# Mutating a nanobody against an archaeal helix-turn-helix protein

The starting design is a 122-residue nanobody (VHH) that sits against the end of a helix and the neighboring strands and loops of its target, an archaeal HTH hxlR-type domain-containing protein. All structures and effects on binding described here are computational predictions, and none has been measured.

Target sequence: MNCAEDKLTILEQKHALRLLSCLYTNGGSKRTYLYDAISKTTTAPMKRVNELIDLGLIEETVQEDAPFSKHVELTGEGRLVAEFIIEIEKILSKMP

Starting design: QVQLQESGGGLVQAGGSLRLSCAASGTDVSKDDNGWYRQAPGKERELVAGIFDDGNTGYADSVKGRFTISRDNAKNTVYLQMNSLKPEDTAVYYCAVNESKYGSWYDEKTYWGQGTQVTVSS

Predicted structure:
């Protein structure tokens, strides 16, 4: 019997589920505001966001004119994954 | 509420230097995307230099190597160092801050200063 390893193990890493849940609940965000919401440090959440971008669950949008801005948000696939995470949270919140 | 106050503009001879300052209140510039824009008479406003919340910068081709954007987080201030100024740099310069906190992400809030005149004489 083999357990899943590759892509699921990214979701096992610190902050992964909370990052996806936060983006689903609150919408897209600048990286710095997102990091502050999740952790007192920036290294771990930054690494996780980059891994979730590489996995295709988060995307970064960059504008280099008016306005000069960038932000991260869930992809379509990221929203689907986050919906399952939200349902898990609902089940857990009901447990005695 | 976000307020931006530009300073440092003025009249300077070609080849000279100026440093523009944008003092911000009501937001933390270290967490925002910041930009300097300019508008010459009869032209559209254009980005001159920008700095993202993560510190990465971008410059218009016309100013690369001559202008440097920076910020001092302790003073909550964004700077534009302008060296080797040319008459074609003459414009009103605007500071802008793009702030996007939690919530309505796609309704990003961009705040603008009043502008400061830079005039470069030949």
């Amino acid at each position: 019997m083999n357990c899943a390893e590759d892509k699921l193990t990214i979701l096992e890493q610190k902050h992964a589920l909370r990052l996806l849940s936060c983006l689903y609940t609150n919408g897209g965000s600048k990286r710095t505001y997102l990091y502050d919401a999740i952790s007192k440090t920036t290294t771990a959440p930054m690494k996780r966001v980059n891994e979730l971008i590489d996995l295709g669950l988060i995307e970064e949008t960059v504008q280099e004119d008016a306005p000069f801005s960038k932000h991260v948000e869930l992809t379509g696939e990221g929203r689907l994954v986050a919906e399952f995470i939200i349902e898990i949270e609902k089940i857990l919140s009901k447990m005695p | 509420q976000v307020q931006l106050q530009e300073s440092g503009g003025g009249l300077v001879q070609a080849g000279g230097s100026l440093r523009l300052s944008c003092a911000a209140s009501g937001t933390d510039v270290s967490k925002d995307d910041n930009g300097w824009y300019r508008q010459a008479p009869g032209k559209e406003r254009e980005l001159v230099a920008g700095i993202f919340d993560d510190g990465n910068t971008g410059y218009a081709d016309s100013v690369k190597g001559r202008f440097t954007i920076s910020r001092d987080n302790a003073k909550n201030t964004v700077y534009l160092q302008m060296n080797s100024l040319k008459p074609e740099d003459t414009a009103v310069y605007y500071c802008a801050v793009n702030e996007s906190k939690y919530g309505s992400w796609y309704d990003e809030k961009t705040y603008w200063g009043q502008g400061t005149q830079v005039t470069v004489s030949s």

Residues are numbered sequentially along each chain, without an antibody numbering scheme. In CDR1, the binder's Lys31 forms a salt bridge with target Asp36, and its Asp33 forms one with target Lys30. In CDR2, Phe52 lies against the target's strands, Asp53 hydrogen-bonds to target Arg31 and Thr32, and Asp54 pairs with target Lys70. CDR3 reaches target Gly28, Lys30, Ser69 and His71, while framework residues Tyr37 and Leu47 meet the loop carrying target Phe68.

Every mutation is made in the binder, on the best design so far, called the current lead. The starting design is the first to hold that role.

## Asp33Thr and Phe52Asp

The Asp33Thr, Phe52Asp double mutant looks like a large step backward in predicted binding. In the lead, Asp33 pairs with target Lys30, touches Ser69 and hydrogen-bonds to the backbone of Lys70, while Phe52 rests against target Val62, Phe68, Ser69 and Lys70. The mutant cannot be placed reliably on the target. Threonine gives up the negative charge, and aspartate puts a small charged group where a ring covered a partly nonpolar surface. Either could be costly, and this design cannot separate them.

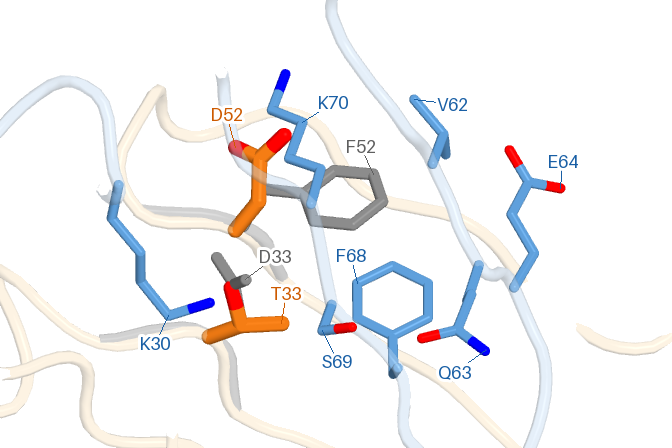
Asp33Thr and Phe52Asp, superimposed on the earlier pose near target Lys30, Val62 and Phe68 to Lys70, with old side chains in gray, new ones in orange and target residues in blue. Here and below, any dashes link polar atoms that lie close in one sampled model; the text goes by what most predictions agree on, which may be fewer bonds.

## Thr110Phe

The binder with Thr110Phe is predicted to underperform the current lead. Thr110, in CDR3, only grazes target Pro67, and with phenylalanine there the binding geometry becomes uncertain. The ring may crowd this edge of the interface or disturb CDR3, but such a faint original contact does not settle the cause.

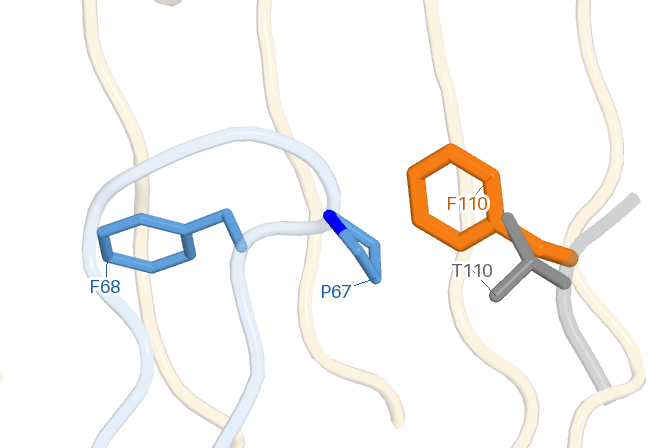
Thr110Phe beside target Pro67 and Phe68.

## Asp32Asn

For Asp32Asn, the prediction is reduced binding. The binder's Asp32, in CDR1, has no persistent contact with the target, yet exchanging its carboxylate for a neutral amide leaves the complex without a dependable arrangement. The contacts do not explain the loss, and the starting design remains the lead.

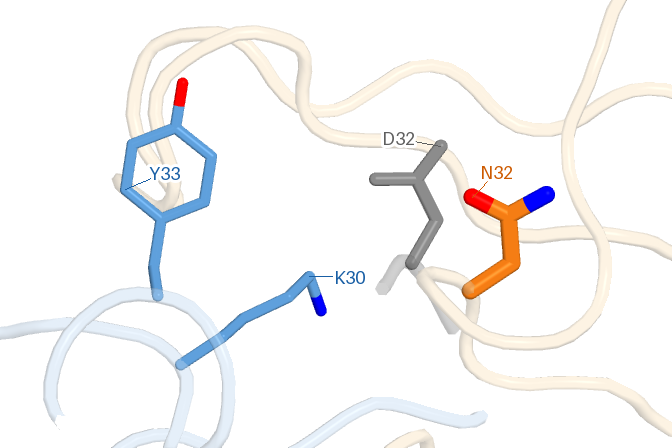
Asp32Asn near target Lys30 and Tyr33.

## Asp33Trp

In silico, the Asp33Trp variant's affinity falls far below that of the current lead. No convincing complex emerges. Tryptophan cannot reproduce the salt bridge to target Lys30, and it needs much more room beside target Ser69 and Lys70. Both designs that replace the binder's Asp33 fare very poorly, which suggests that a short acidic side chain suits this position.

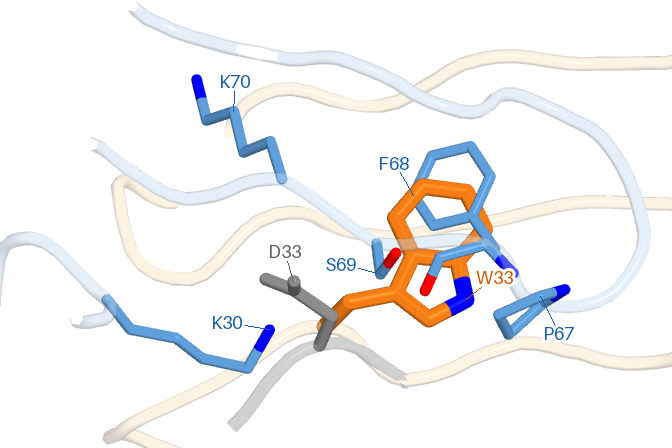
Asp33Trp superimposed on the earlier pose, with target Lys30 and Pro67 to Lys70.

## Trp105Tyr

The Trp105Tyr mutant looks about even with the current lead in predicted binding. Tyrosine keeps this CDR3 position against target Gly28 and His71 and adds a hydrogen bond between its own backbone and that of Gly28. The binder's Ser104 also gains a hydrogen bond to the backbone of target Asn26. Either aromatic ring seems adequate, but the extra bonds bring no clear advantage, so Trp105 stays.

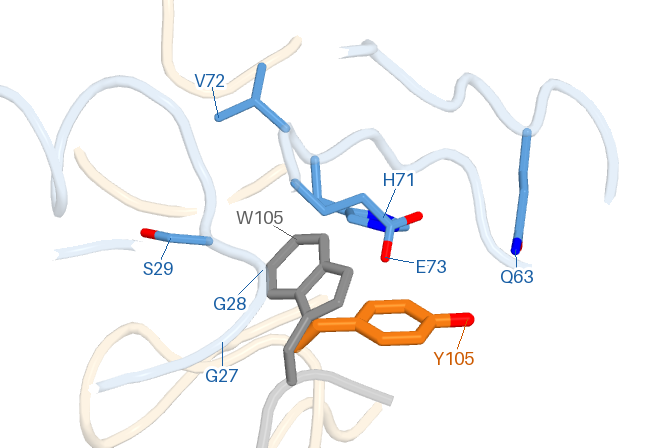
Trp105Tyr with target Gly27 to Ser29 and His71 among the surrounding residues.

## Ser100Gln

The binder with Ser100Gln is expected to outbind the current lead. Ser100, in CDR3, touches only target Lys30. Glutamine extends across target Ser29, Lys30 and Tyr33, hydrogen-bonding to Ser29 and the backbone of Lys30, while its own backbone bonds to Tyr33. Its longer side chain ends in an amide that can both donate and accept hydrogen bonds, and it probably reaches partners too distant for serine. This design becomes the lead.

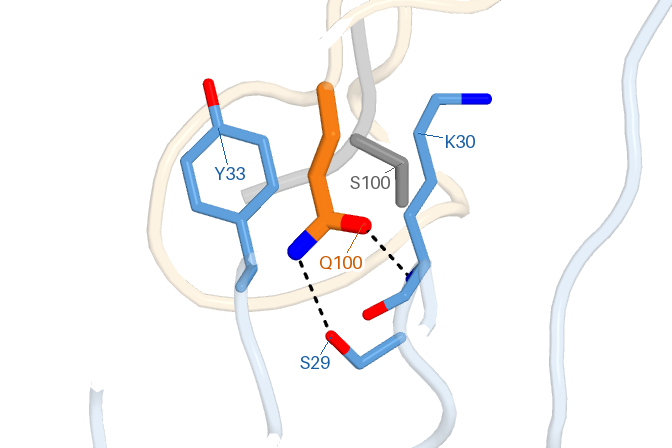
Ser100Gln beside target Ser29, Lys30 and Tyr33.

## Gln100Pro

Gln100Pro is predicted to reduce binding sharply. The mutant has no well-defined position on the target. Proline lacks both the side-chain amide with which Gln100 bonds to target Ser29 and Lys30 and a backbone NH. Its ring also restricts the backbone, so a distorted CDR3 may add to the cost. Gln100 is retained.

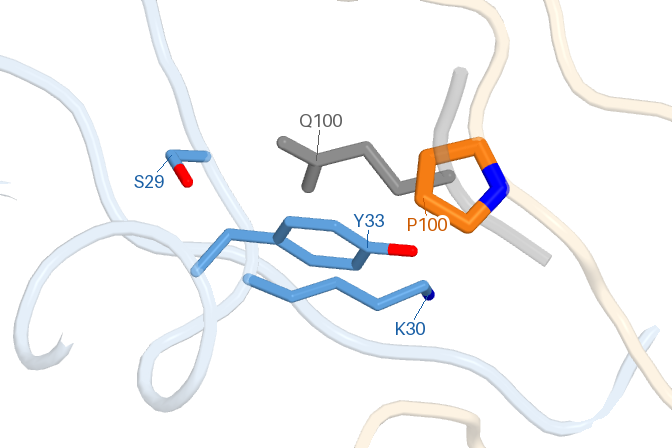
Gln100Pro superimposed on the earlier pose, with target Ser29, Lys30 and Tyr33.

## Gly50Leu

The Gly50Leu variant's computed affinity drops far below that of the current lead. Gly50, in CDR2, makes only slight contact with target Phe68. A leucine might seem a natural partner for that ring, but the mutant settles into no reliable binding mode. One interpretation is that glycine, having no side chain, leaves space that Phe68 needs.

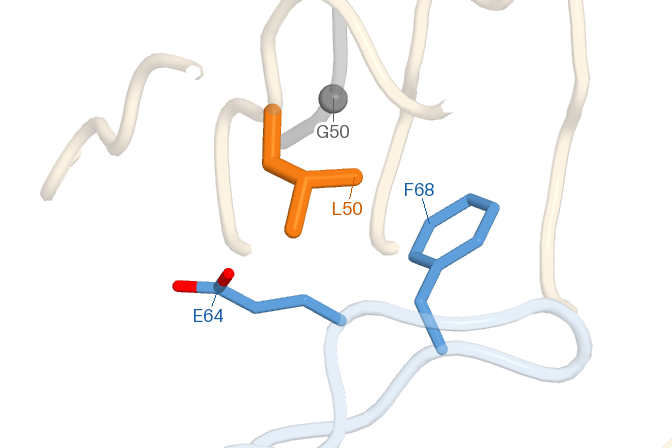
Gly50Leu near target Glu64 and Phe68.

## Gly50Met

The Gly50Met mutant looks much weaker than the current lead in the prediction. Methionine is unbranched and more flexible than leucine, yet it too turns glycine's light contact with target Phe68 into an unresolved interface. Volume therefore seems a likelier problem than branching.

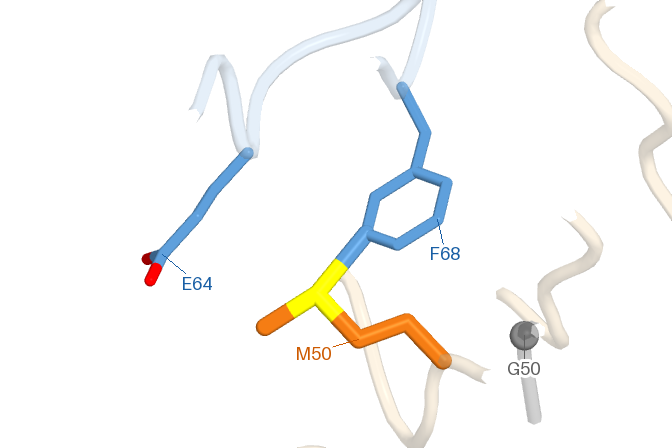
Gly50Met near target Glu64 and Phe68.

## Asn98Asp and Trp105Ser

The binder with Asn98Asp and Trp105Ser is predicted to fall far short of the current lead. Both positions are in CDR3. In the lead, Asn98 hydrogen-bonds to target Lys30 and touches Pro67 and Ser69, while Trp105 covers target Gly28, Ser29 and His71 and shares a backbone hydrogen bond with Gly28. The mutant's placement is too uncertain to assign contacts. Serine removes the broad aromatic surface, and aspartate adds a charge near the binder's acidic Asp33 and Glu108. Neither can be blamed individually.

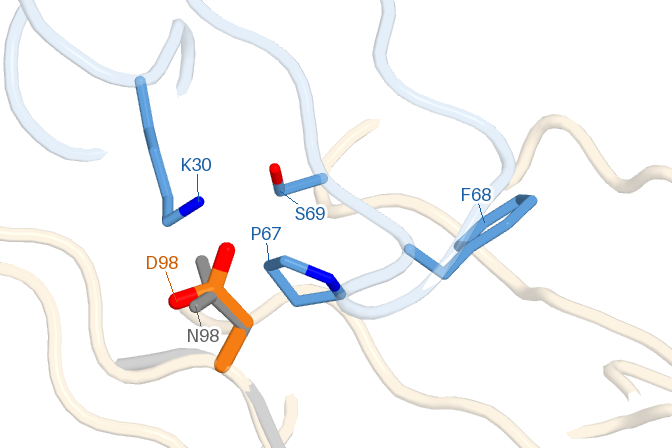
Asn98Asp superimposed on the earlier pose, with target Lys30 and Pro67 to Ser69.

## Gly50Lys

For Gly50Lys, the prediction is a steep loss of binding. Lysine could in principle pair with nearby target Glu64, but no credible complex forms in the model. Branched, flexible and charged replacements have all fared similarly, which supports the inference that a large side chain does not fit where Gly50 approaches target Phe68.

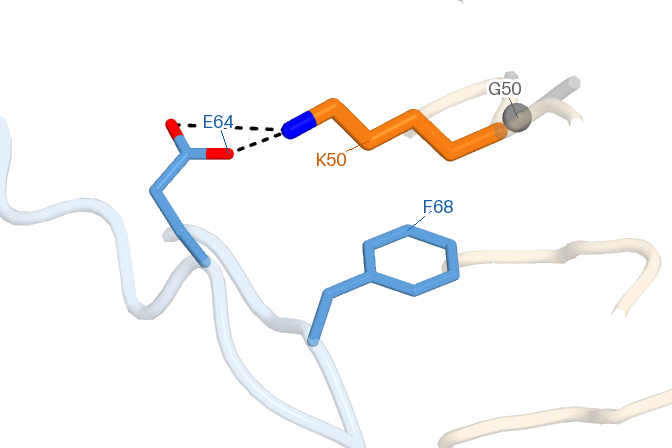
Gly50Lys near target Glu64 and Phe68.

## Asp32Asn and Phe52Tyr

In silico, the affinity of the Asp32Asn, Phe52Tyr variant improves over the current lead. Tyr52 preserves phenylalanine's contacts with target Val62, Phe68, Ser69 and Lys70 and adds a hydrogen bond to the backbone of Gln63, as its hydroxyl allows. The binder's Asp32 only brushes target Tyr33 in the lead, whereas Asn32 rests against it and forms a hydrogen bond. The backbone of the binder's Lys31 also gains a bond to target Thr32.

Asp32Asn alone was unfavorable in the starting design. It may behave differently alongside Gln100, or Tyr52 may outweigh its cost. The credit belongs to the pair, and both mutations pass into the new lead.

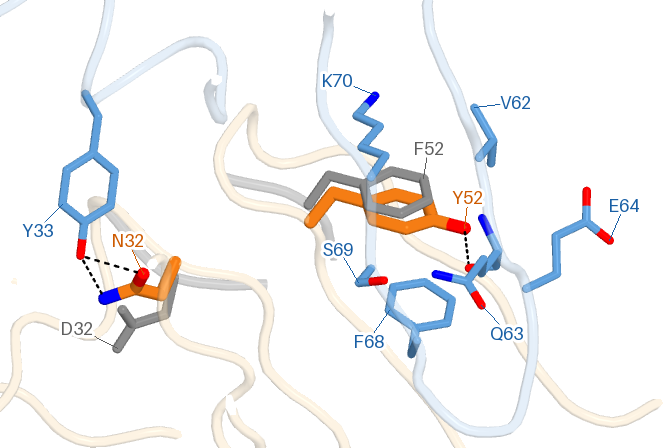
Phe52Tyr and Asp32Asn, with target Tyr33, Val62 to Glu64 and Phe68 to Lys70.

## Asn56Thr

The Asn56Thr mutant looks like an improvement in predicted binding. Asn56, in CDR2, scarcely reaches target Lys70, while Thr56 hydrogen-bonds to it. The branched, less mobile threonine may hold its hydroxyl in a better position to accept that bond, complementing the salt bridge from the binder's Asp54. This design takes over as the lead.

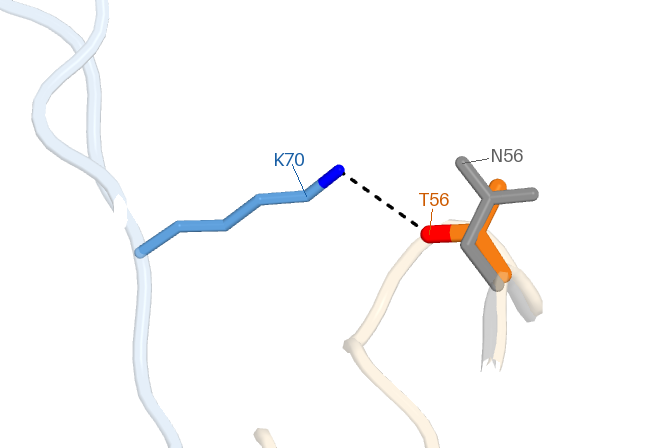
Asn56Thr beside target Lys70.

## Gln100Pro in the updated background

The binder with Gln100Pro is again predicted to underperform the current lead by a wide margin. This time the contacts can be read. Proline still touches target Lys30 and Tyr33, but the contact with Ser29 and glutamine's hydrogen bonds are gone.

The effects spread: the binder's Asn98 loses its hydrogen bond to target Lys30, its Tyr37 loses one to the backbone of target Phe68, and its Lys31 leaves target Tyr33. A contact gained between Tyr52 and target Val62 does not compensate. The pattern suggests that proline shifts how the whole binder sits, and Gln100 stays.

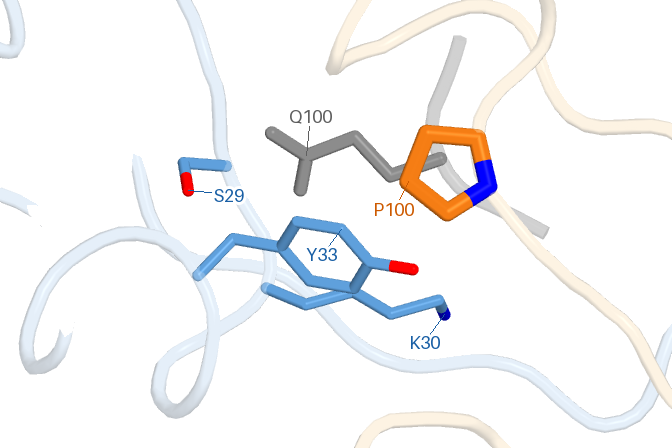
Gln100Pro beside target Ser29, Lys30 and Tyr33.

## Tyr102Ala

Tyr102Ala is expected to weaken binding. Tyr102, in CDR3, lies against target Tyr33, and alanine is too short to maintain that contact. The binder's Asn32 also stops resting against Tyr33, its Trp105 leaves target Gly27, and its Tyr106 loses a backbone hydrogen bond with target Asn26. The ring probably helps position the neighboring loops as well as covering the target, and it is kept.

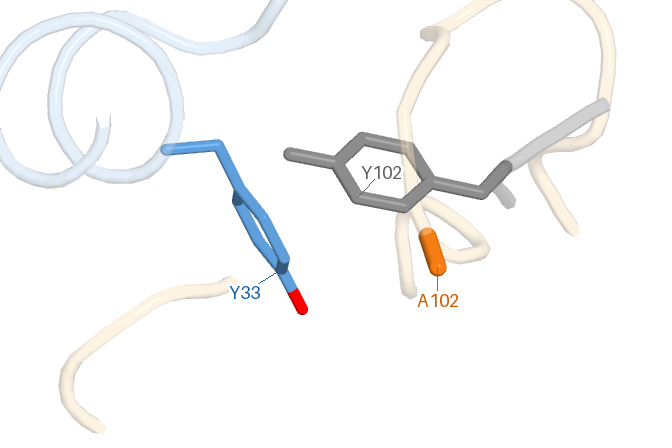
Tyr102Ala beside target Tyr33.

## Lys31Arg and Trp105Tyr

The computed affinity of the Lys31Arg, Trp105Tyr variant is on par with the current lead. The binder's Arg31 does what lysine did, touching target Thr32 and Tyr33 and forming a salt bridge with Asp36. Trp105 lies against target Asn26 and Gly27 in this lead, and the smaller Tyr105 only skims them. The binder's Tyr106 loses contact with target Gly27 but gains a hydrogen bond to Lys30. These conservative mutations seem tolerated together, and neither is carried forward.

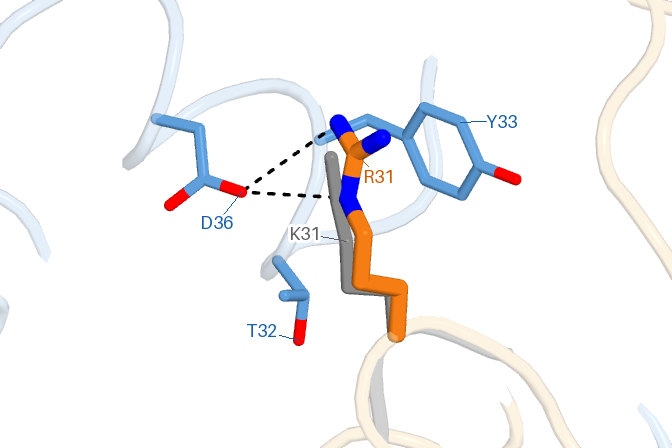
Lys31Arg beside target Thr32, Tyr33 and Asp36.

## The final design

The best design overall carries Asp32Asn, Phe52Tyr, Asn56Thr and Ser100Gln. It is predicted to bind far better than the starting design, and its interface is modelled with confidence.

Final sequence: QVQLQESGGGLVQAGGSLRLSCAASGTDVSKNDNGWYRQAPGKERELVAGIYDDGTTGYADSVKGRFTISRDNAKNTVYLQMNSLKPEDTAVYYCAVNEQKYGSWYDEKTYWGQGTQVTVSS

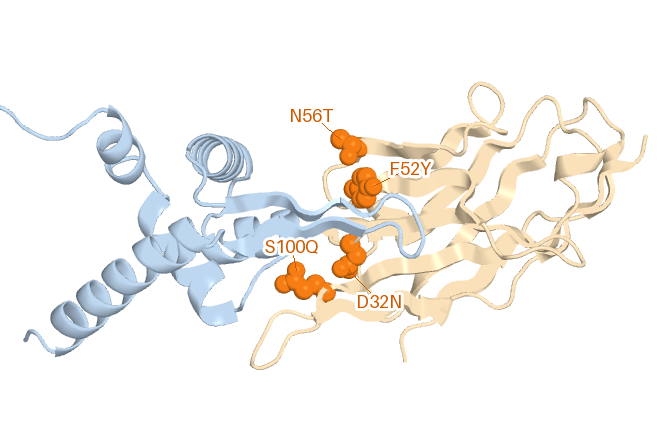
The final complex, with the target in pale blue, the binder in pale orange and side chains that differ from the start as orange spheres.

## What this target wants from a binder

The predictions favor acidic and polar partners for the target's Lys30 and Lys70. The binder's Asp33, Asn98 and Glu108 surround Lys30, while Asp54 and Thr56 engage Lys70. Of these, aspartate at 33 and threonine at 56 have the support of single mutations.

At the target's helix, the favored arrangement is a positive side chain at binder position 31 facing Asp36, with Asp53 bonding to target Arg31 and Thr32. A glutamine at 100 spans target Ser29, Lys30 and Tyr33, and a ring at 102 covers that tyrosine. Aromatic residues also suit position 52, against target Phe68 to Lys70, and position 105, along the loop around target Gly27. Tyr52 and Asn32 are supported only as a pair.

The predictions argue against large side chains at binder position 50, where glycine appears to leave room for target Phe68. They also disfavor proline at 100, tryptophan at 33, alanine at 102 and phenylalanine at 110. On this surface, the favored designs keep the existing salt bridges and aromatic contacts while adding well-placed hydrogen bonds around them.